# Designing a minibinder against CsgC

The target is the curli assembly protein CsgC from Hymenobacter, or possibly one domain of it.

Target sequence: MYPLLFVLLTPLAGMWPQPTGPCQARLDAQRTGELLTLVGHCQNTSDQPMEVRYEMVTDKRGAAGTSHNAQSGYVTVAARESGVLSQSTMNVGEADHYAVHLRLFGADNRLLAQDSLIRP

Starting design, a 71-residue minibinder: MAKVEVKIKSSDGKTVVLELEAPADTPLTIRVGDFINTIYILPGPHELHLELPVSPEAARKIAEELRRQLR

The predicted pose of the binder on its target:
């Protein structure tokens, strides 16, 4: 009785924001030893090329102190294709905390998509 | 070669601005104490905005170090 309803709700809540606009934002993170590599992506889900303004904001707090950085720019992503928007690599210790936010903006600075990764 | 406008905002809100040119995939390393962050130059013109817990004088030194890393 309740297993079917639970299964339908769980995938929707767990992974990514539902695509509701012309593109999707994705943050990929890979850790190799003490290095964390972050790559921001925009997938254009429309049939037209689009210019996107991106912001990737990283906050880190650890034993050595804190930092905040933001990388931003404009990229044109062809119809139905993906583009790399931002890439960084930082050292992270076992006790470091960080939050990464990727936001994509279209015309009139409307928010089109976002993604985040947080290690409290 | 990509053109990058770099803005470094210090803890008191003052901003150091510099323009850099480098091939895509060139690393820029920012060091604040023991924190190290490497950001890679992207194809085409873009901006790098850094808000760092540093004095304006330290922000200018960081800007000079970034320029030195490229040439």
């Amino acid at each position: 009785m309740y297993p079917l309803l639970f299964v339908l709700l769980t995938p929707l809540a767990g992974m990514w924001p539902q695509p509701t606009g012309p593109c999707q934002a994705r943050l990929d993170a890979q850790r190799t030893g003490e290095l964390l590599t972050l790559v921001g992506h925009c997938q254009n889900t429309s049939d037209q090329p689009m210019e996107v303004r991106y912001e990737m904001v990283t906050d880190k707090r650890g034993a050595a102190g804190t930092s905040h950085n933001a990388q931003s720019g404009y990229v044109t992503v062809a119809a139905r294709e993906s583009g790399v928007l931002s890439q960084s690599t930082m050292n992270v210790g076992e006790a470091d905390h960080y939050a990464v936010h990727l936001r994509l903006f279209g015309a009139d600075n409307r928010l089109l998509a976002q993604d985040s990764l947080i290690r409290p | 070669m990509a053109k990058v406008e770099v803005k470094i905002k210090s803890s008191d809100g003052k901003t150091v601005v510099l323009e850099l040119e480098a091939p895509a995939d060139t690393p820029l390393t920012i060091r604040v104490g023991d924190f190290i962050n490497t950001i890679y130059i992207l194809p085409g013109p873009h901006e790098l905005h850094l808000e760092l817990p540093v004095s304006p004088e330290a922000a200018r030194k960081i800007a000079e170090e970034l320029r030195r890393q490229l040439r």

The binder pairs its strands with the target's, backbone to backbone. Binder strand 4 hydrogen-bonds to target Gln87, Thr89 and Asn91, and strand 5 to target His68, Ala70 and Ser72. Between these strands, the binder's loop residue Leu42 rests against target Tyr54, Leu85 and Ser86.

Every structure and outcome here comes from computational prediction of the interface, and none is measured. Swaps are always made in the binder, starting from the best design so far, called the parent sequence.

## Trial 1: T38I

With T38I, the binder is predicted to bind more tightly. In strand 4, both threonine and isoleucine keep a backbone hydrogen bond to target Thr89, while binder Phe35 loses contact with target Met90. The contacts do not explain the gain, though isoleucine plausibly offers a more hydrophobic surface while remaining β-branched and suited to a strand. The swap is kept.

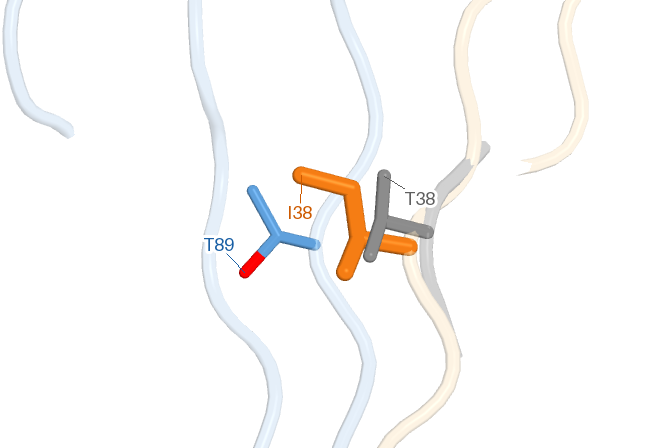
T38I beside target Thr89, with the old side chain gray, the new one orange and target residues blue. Here and below, any dashes link polar atoms that lie close in one sampled model; the text follows the consensus of the predictions, so the two can differ.

## Trial 2: Y40F/L50I

Y40F/L50I reduces predicted binding. Binder Tyr40 pairs with the backbone of target Gln87, whereas Phe40 lies against target Gln71 and Ser88. In strand 5, Ile50 only grazes target Asn69, which Leu50 contacts firmly. The pose shifts and binder Ile36 loses its bonds to target Asn91, a possible cause of the decline. Neither swap is kept.

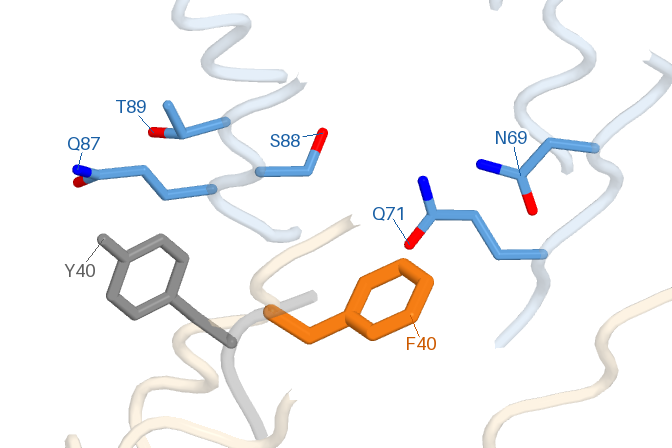
Y40F with target Asn69, Gln71, Gln87, Ser88 and Thr89.

## Trial 3: I36T/P45S

The I36T/P45S variant is predicted to bind more weakly. Binder Thr36 retains a hydrogen bond to target Asn91 but loses isoleucine's backbone pairing with it. Position 45 merely brushes target Gly73 and Tyr74 either way, so suspicion falls on a loosened strand 4. The parent sequence stands.

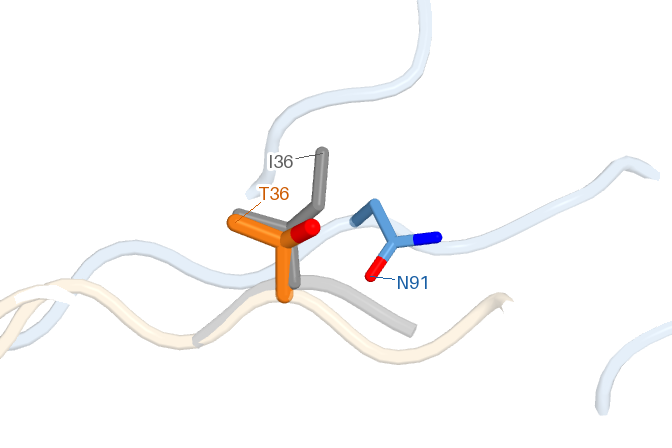
I36T beside target Asn91.

## Trial 4: V32A/L42M

Predicted binding is improved by V32A/L42M. Binder position 32, in strand 3, has no lasting target contact before or after. Met42 keeps leucine's contacts with target Leu85 and Ser86 and adds Val84. Its longer, flexible side chain may fit this largely nonpolar patch better, although the swaps are not tested separately. Both are carried forward.

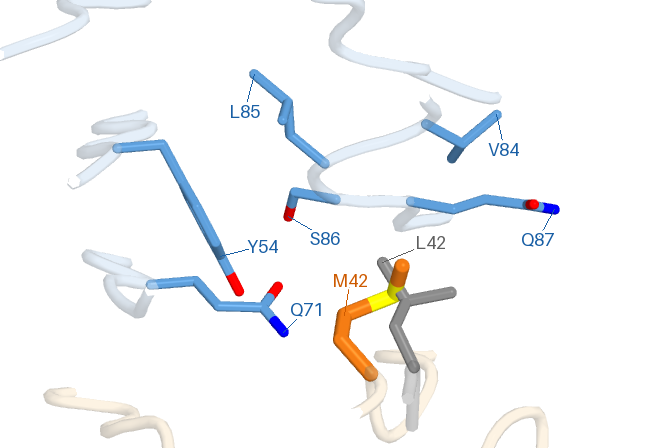
L42M among target Tyr54, Gln71, Val84, Leu85, Ser86 and Gln87.

## Trial 5: I39P/Y40D

I39P/Y40D is predicted to bind much more weakly. Binder position 39 makes only glancing contacts either way, but Asp40 loses both the backbone pairing and the packing that Tyr40 has with target Gln87. Proline lacks a backbone NH and aspartate favors strands poorly, so either could disrupt strand 4. Both are discarded.

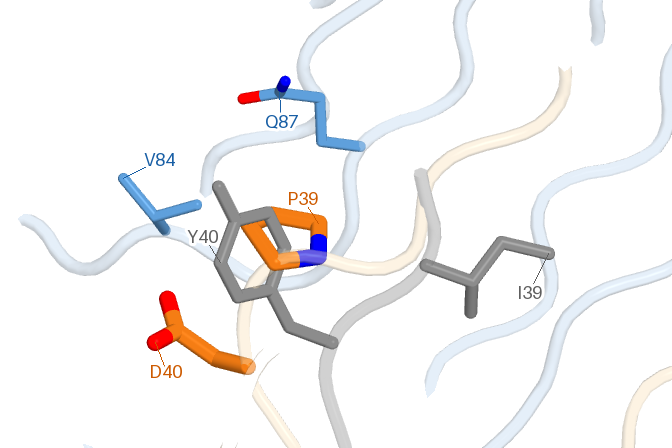
I39P/Y40D near target Val84 and Gln87, with the old binder laid onto the new pose.

## Trial 6: I38T/H49E

With I38T/H49E, predicted binding is reduced. The backbone bonds from binder position 38 to target Thr89, and from position 49 to target Ala70, both survive, so the contacts offer no explanation. Undoing the first trial's swap probably costs something, and Glu49 may contribute. The parent sequence is retained.

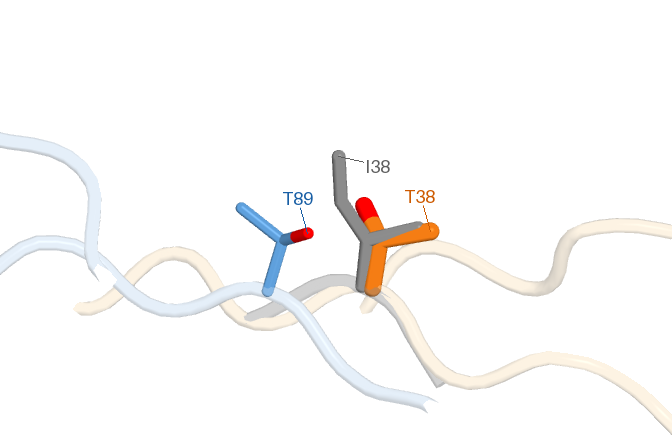
I38T beside target Thr89.

## Trial 7: M42S/E47M

Predicted binding falls sharply with M42S/E47M. In the parent sequence, Met42 covers target Val84, Leu85 and Ser86, and Glu47 pairs with target Ser72. The variant cannot be placed reliably on the target, so its contacts are unknown. Small, polar serine could leave the patch uncovered, but the cause is uncertain. Neither swap stays.

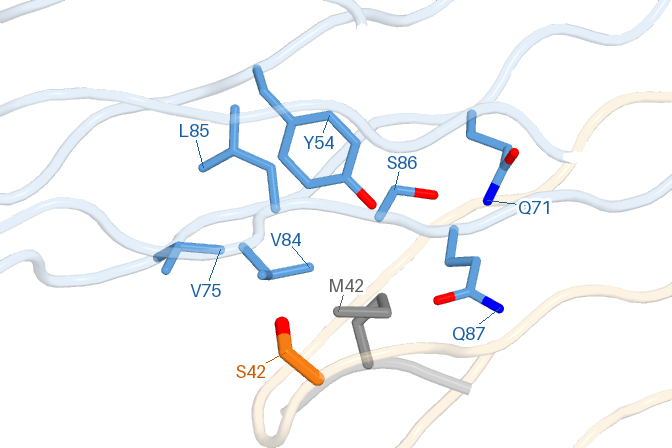
M42S with target Tyr54, Gln71 and Val84 through Gln87.

## Trial 8: F35M/H46N

The binder carrying F35M/H46N is predicted to bind more tightly. In strand 4, Met35 keeps phenylalanine's contact with target Ser67 and also reaches Ala64, perhaps because a flexible chain follows that loop better than a rigid ring. In strand 5, Asn46 hydrogen-bonds to target Gln71, which His46 only skims. Either could help, and both join the parent sequence.

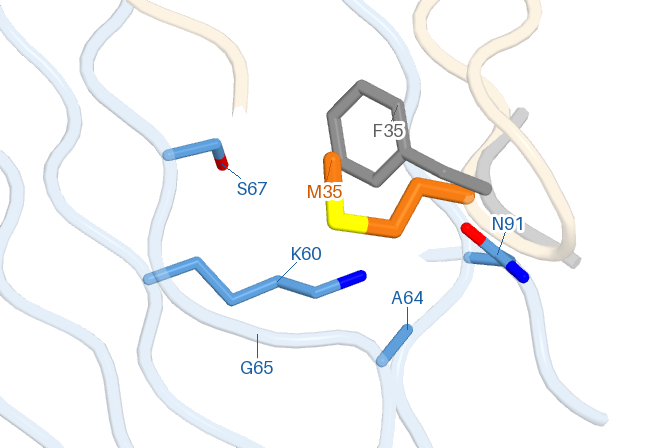
F35M with target Lys60, Ala64, Gly65, Ser67 and Asn91.

## Trial 9: D25G/E51D

D25G/E51D leaves predicted binding essentially unchanged. Binder position 25, in strand 3, makes no persistent target contact. Asp51 preserves glutamate's backbone pairing and packing with target His68, suggesting that the shorter acid serves about as well, though binder Ile38 loses side-chain contact with target Thr89. The swaps are not adopted.

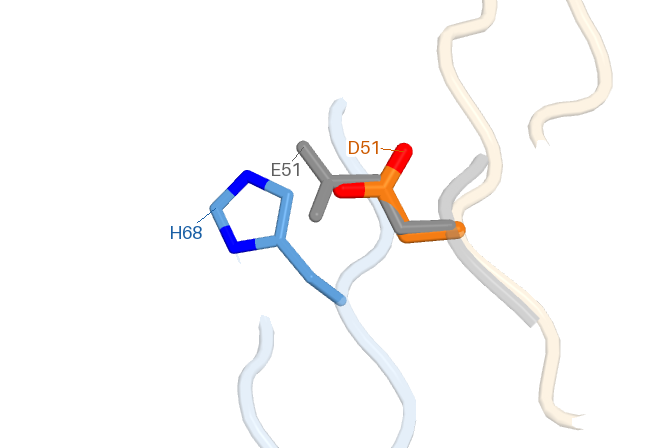
E51D beside target His68.

## Trial 10: L50F/P53S

For L50F/P53S, predicted binding is greatly reduced. Binder Phe50 extends leucine's contact with target Asn69 to Ser67 and His68, and Ser53 forms a backbone bond with target Thr66, which the loop's Pro53 simply rests against. However, binder Met35, Ile38 and Asn46 lose their contacts with target Ser67, Thr89 and Gln71, respectively. The local gains apparently come at the expense of the wider fit, and both swaps are dropped.

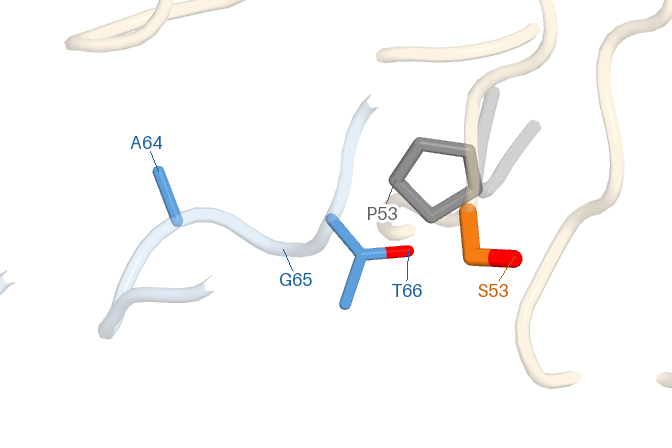
P53S near target Ala64, Gly65 and Thr66.

## Trial 11: M42L/E51Y

M42L/E51Y is predicted to bind far more weakly. Binder Leu42 no longer reaches target Val84, while Tyr51 retains glutamate's contacts with target His68. Binder Met35 and Ile38 also lose packing against target Ala64 and Thr89. The result fits a preference for methionine at 42, but losing the acid at 51 could matter too. The parent sequence remains.

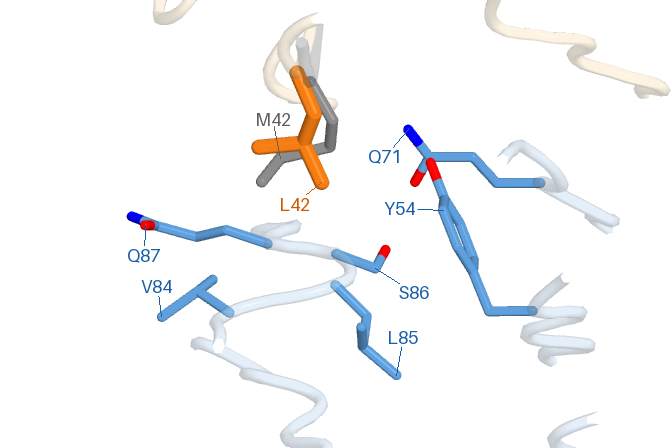
M42L among target Tyr54, Gln71 and Val84 through Gln87.

## Trial 12: L48F/E51D

With L48F/E51D, predicted binding is improved. Binder Phe48 spans target Asn69 and Gln71, where leucine reaches only Gln71; a flat ring can lie well across such amide side chains. Asp51 now pairs with target Thr66 instead of His68, so strand 5 has slid by two residues into a new register, or alignment of paired residues.

Binder Met42 leaves target Val84 and Leu85 for Tyr54 and Gln71, and binder Tyr40 gives up its pairing with target Gln87. Since E51D changes little in trial 9, Phe48 may drive the rearrangement, but it is never tested alone. Both swaps are kept.

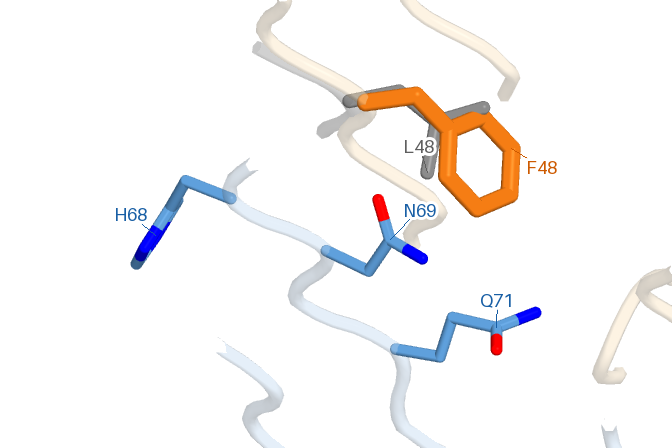
L48F with target His68, Asn69 and Gln71, with the old binder laid onto the new pose.

## Trial 13: P27L/H49E

Predicted binding is strongly reduced by P27L/H49E. Binder position 27, in strand 3, has no stable target contact with either residue. Glu49 pairs with target Ala70 where His49 pairs with His68, marking a return to the earlier register, and binder Met42 leaves target Tyr54 and Gln71. That retreat may underlie the loss. Both swaps are set aside.

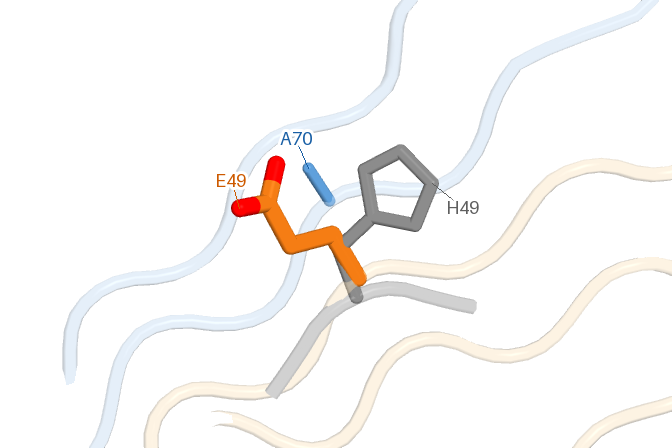
H49E beside target Ala70, with the old binder laid onto the new pose.

## Trial 14: Y40Q/G44N

The Y40Q/G44N design is predicted to bind more weakly. Binder Gln40 bonds to target Gln87, replacing tyrosine's backbone hydrogen bond to Gln71. Asn44 bonds to the backbone of target Tyr74 but loses glycine's pairing with Ser72. The earlier register returns, perhaps because the turn into strand 5 needs glycine's flexibility to hold the newer one. Neither swap is carried forward.

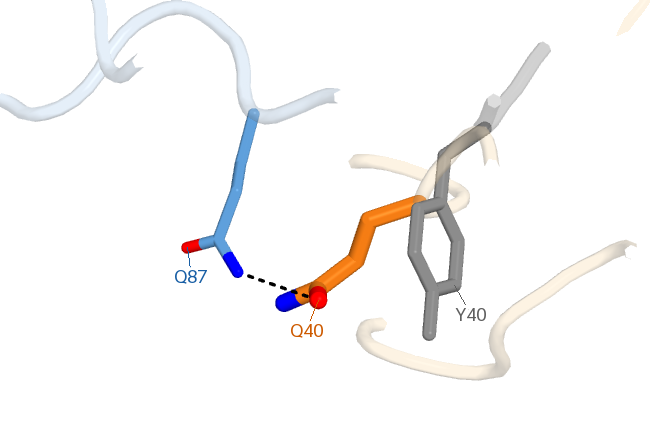
Y40Q beside target Gln87.

## Trial 15: I36V/F48M

I36V/F48M lowers predicted binding substantially. Binder Val36 keeps the hydrogen bonds to target Asn91 but loses isoleucine's packing there, and Met48 touches target Gln71 without reaching Asn69. The pose shifts, drawing binder Met42 away from target Tyr54 and Gln71. Both smaller side chains probably fill the interface less well, and neither is kept.

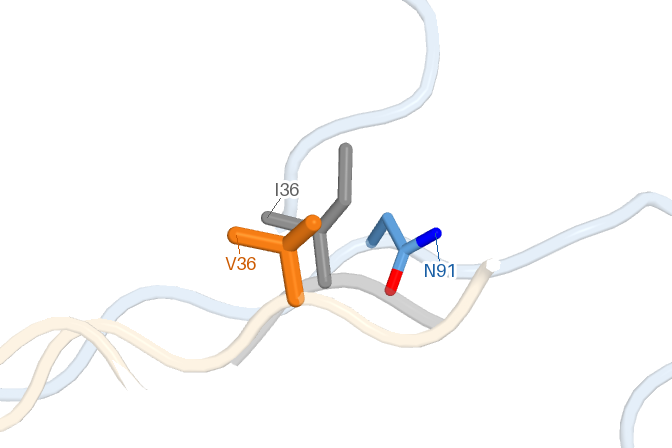
I36V beside target Asn91.

## Trial 16: M35F/M42P

With M35F/M42P, the binder is predicted to bind much more weakly. In the parent sequence, Met35 lies along target Ala64 through Ser67, and Met42 contacts target Tyr54, Met56, Gln71, Ser72 and Ser86. Phe35 and Pro42 make only faint contacts in a shifted pose, suggesting that these rigid replacements cannot follow the surface as methionine does. Both methionines stay.

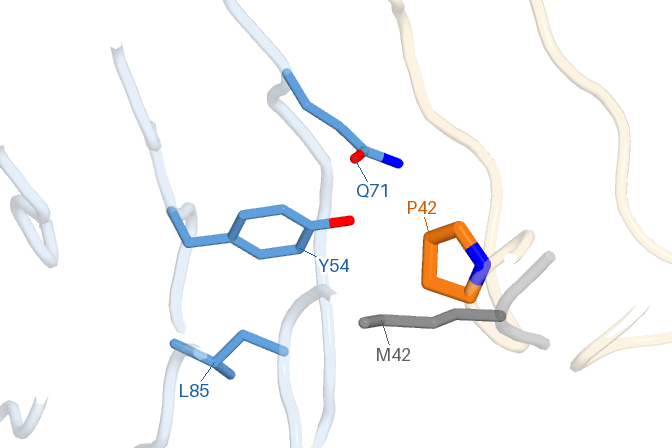
M42P near target Tyr54, Gln71 and Leu85, with the old binder laid onto the new pose.

## Trial 17: N46H/P53W

Predicted binding is reduced for N46H/P53W. Binder His46 hydrogen-bonds to and rests against target Tyr54, whereas Asn46 engages Gln71. Trp53 pairs with target Thr66 in place of proline's contact with Ala64. The earlier register reappears and binder Met42 loses target Tyr54, which the new bonds apparently fail to offset. The parent sequence stands.

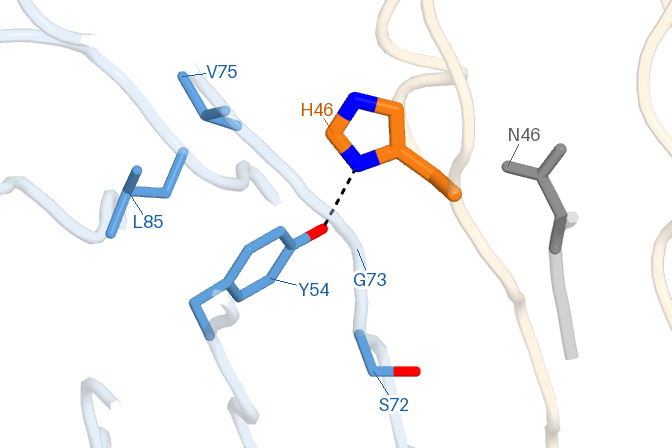
N46H with target Tyr54, Ser72, Gly73, Val75 and Leu85, with the old binder laid onto the new pose.

## Trial 18: I36V/I41A

I36V/I41A brings a large drop in predicted binding. Binder Val36 again keeps its hydrogen bonds to target Asn91 while losing the packing, and Ala41 loses isoleucine's light touch on target Gln71. Strand 5 slips back to the earlier register. Valine's presence in two large losses suggests that position 36 needs isoleucine's extra carbon, though neither trial isolates it. Both swaps are discarded.

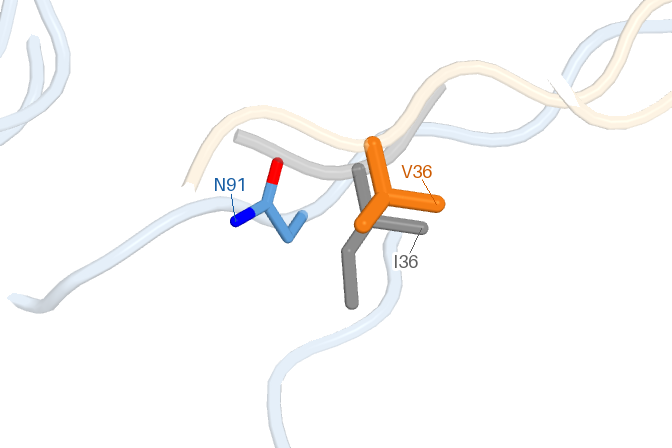
I36V beside target Asn91.

## What this target wants from a binder

The best design comes from trial 12 and carries V32A/F35M/T38I/L42M/H46N/L48F/E51D. It is predicted to bind much more tightly than the starting design, with a confidently modelled interface.

Final sequence: MAKVEVKIKSSDGKTVVLELEAPADTPLTIRAGDMINIIYIMPGPNEFHLDLPVSPEAARKIAEELRRQLR

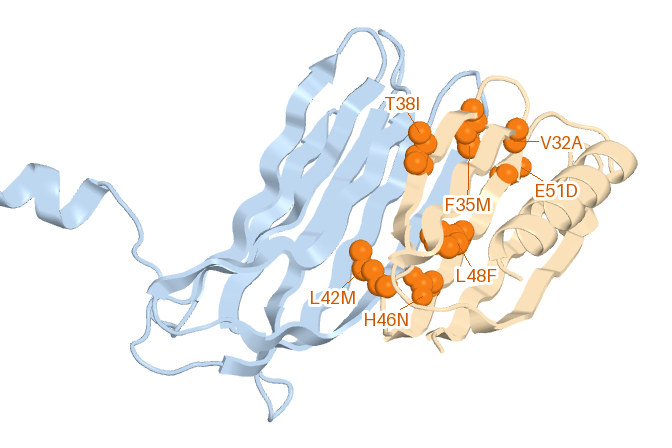
The final complex, with the target pale blue, the binder pale orange and side chains that differ from the start as orange spheres.

The predictions favor backbone pairing along both exposed target strands. Binder strand 4 does best with hydrophobic, β-branched Ile36 and Ile38 against target Asn91 and Thr89. Strand 5 is favored in the register that pairs binder Gly44 and Pro45 with target Ser72, Glu47 with Ala70, His49 with His68, and Asp51 with Thr66.

Around this framework, the models prefer long, flexible nonpolar side chains at binder positions 35 and 42: Met35 along target Ala64 through Ser67, and Met42 against target Tyr54, Met56 and Gln71. They also favor an aromatic ring at 48 across target Asn69 and Gln71, and a small amide at 46 to hydrogen-bond with Gln71. Only Ile38 is tested alone, so the other preferences are inferred from paired swaps.

The predictions argue against smaller residues at 36, proline within strand 4, serine or proline at 42, glutamate at 49, and replacing Tyr40 or Pro53. They also discourage gaining a local contact at the cost of the strand register or the packing elsewhere.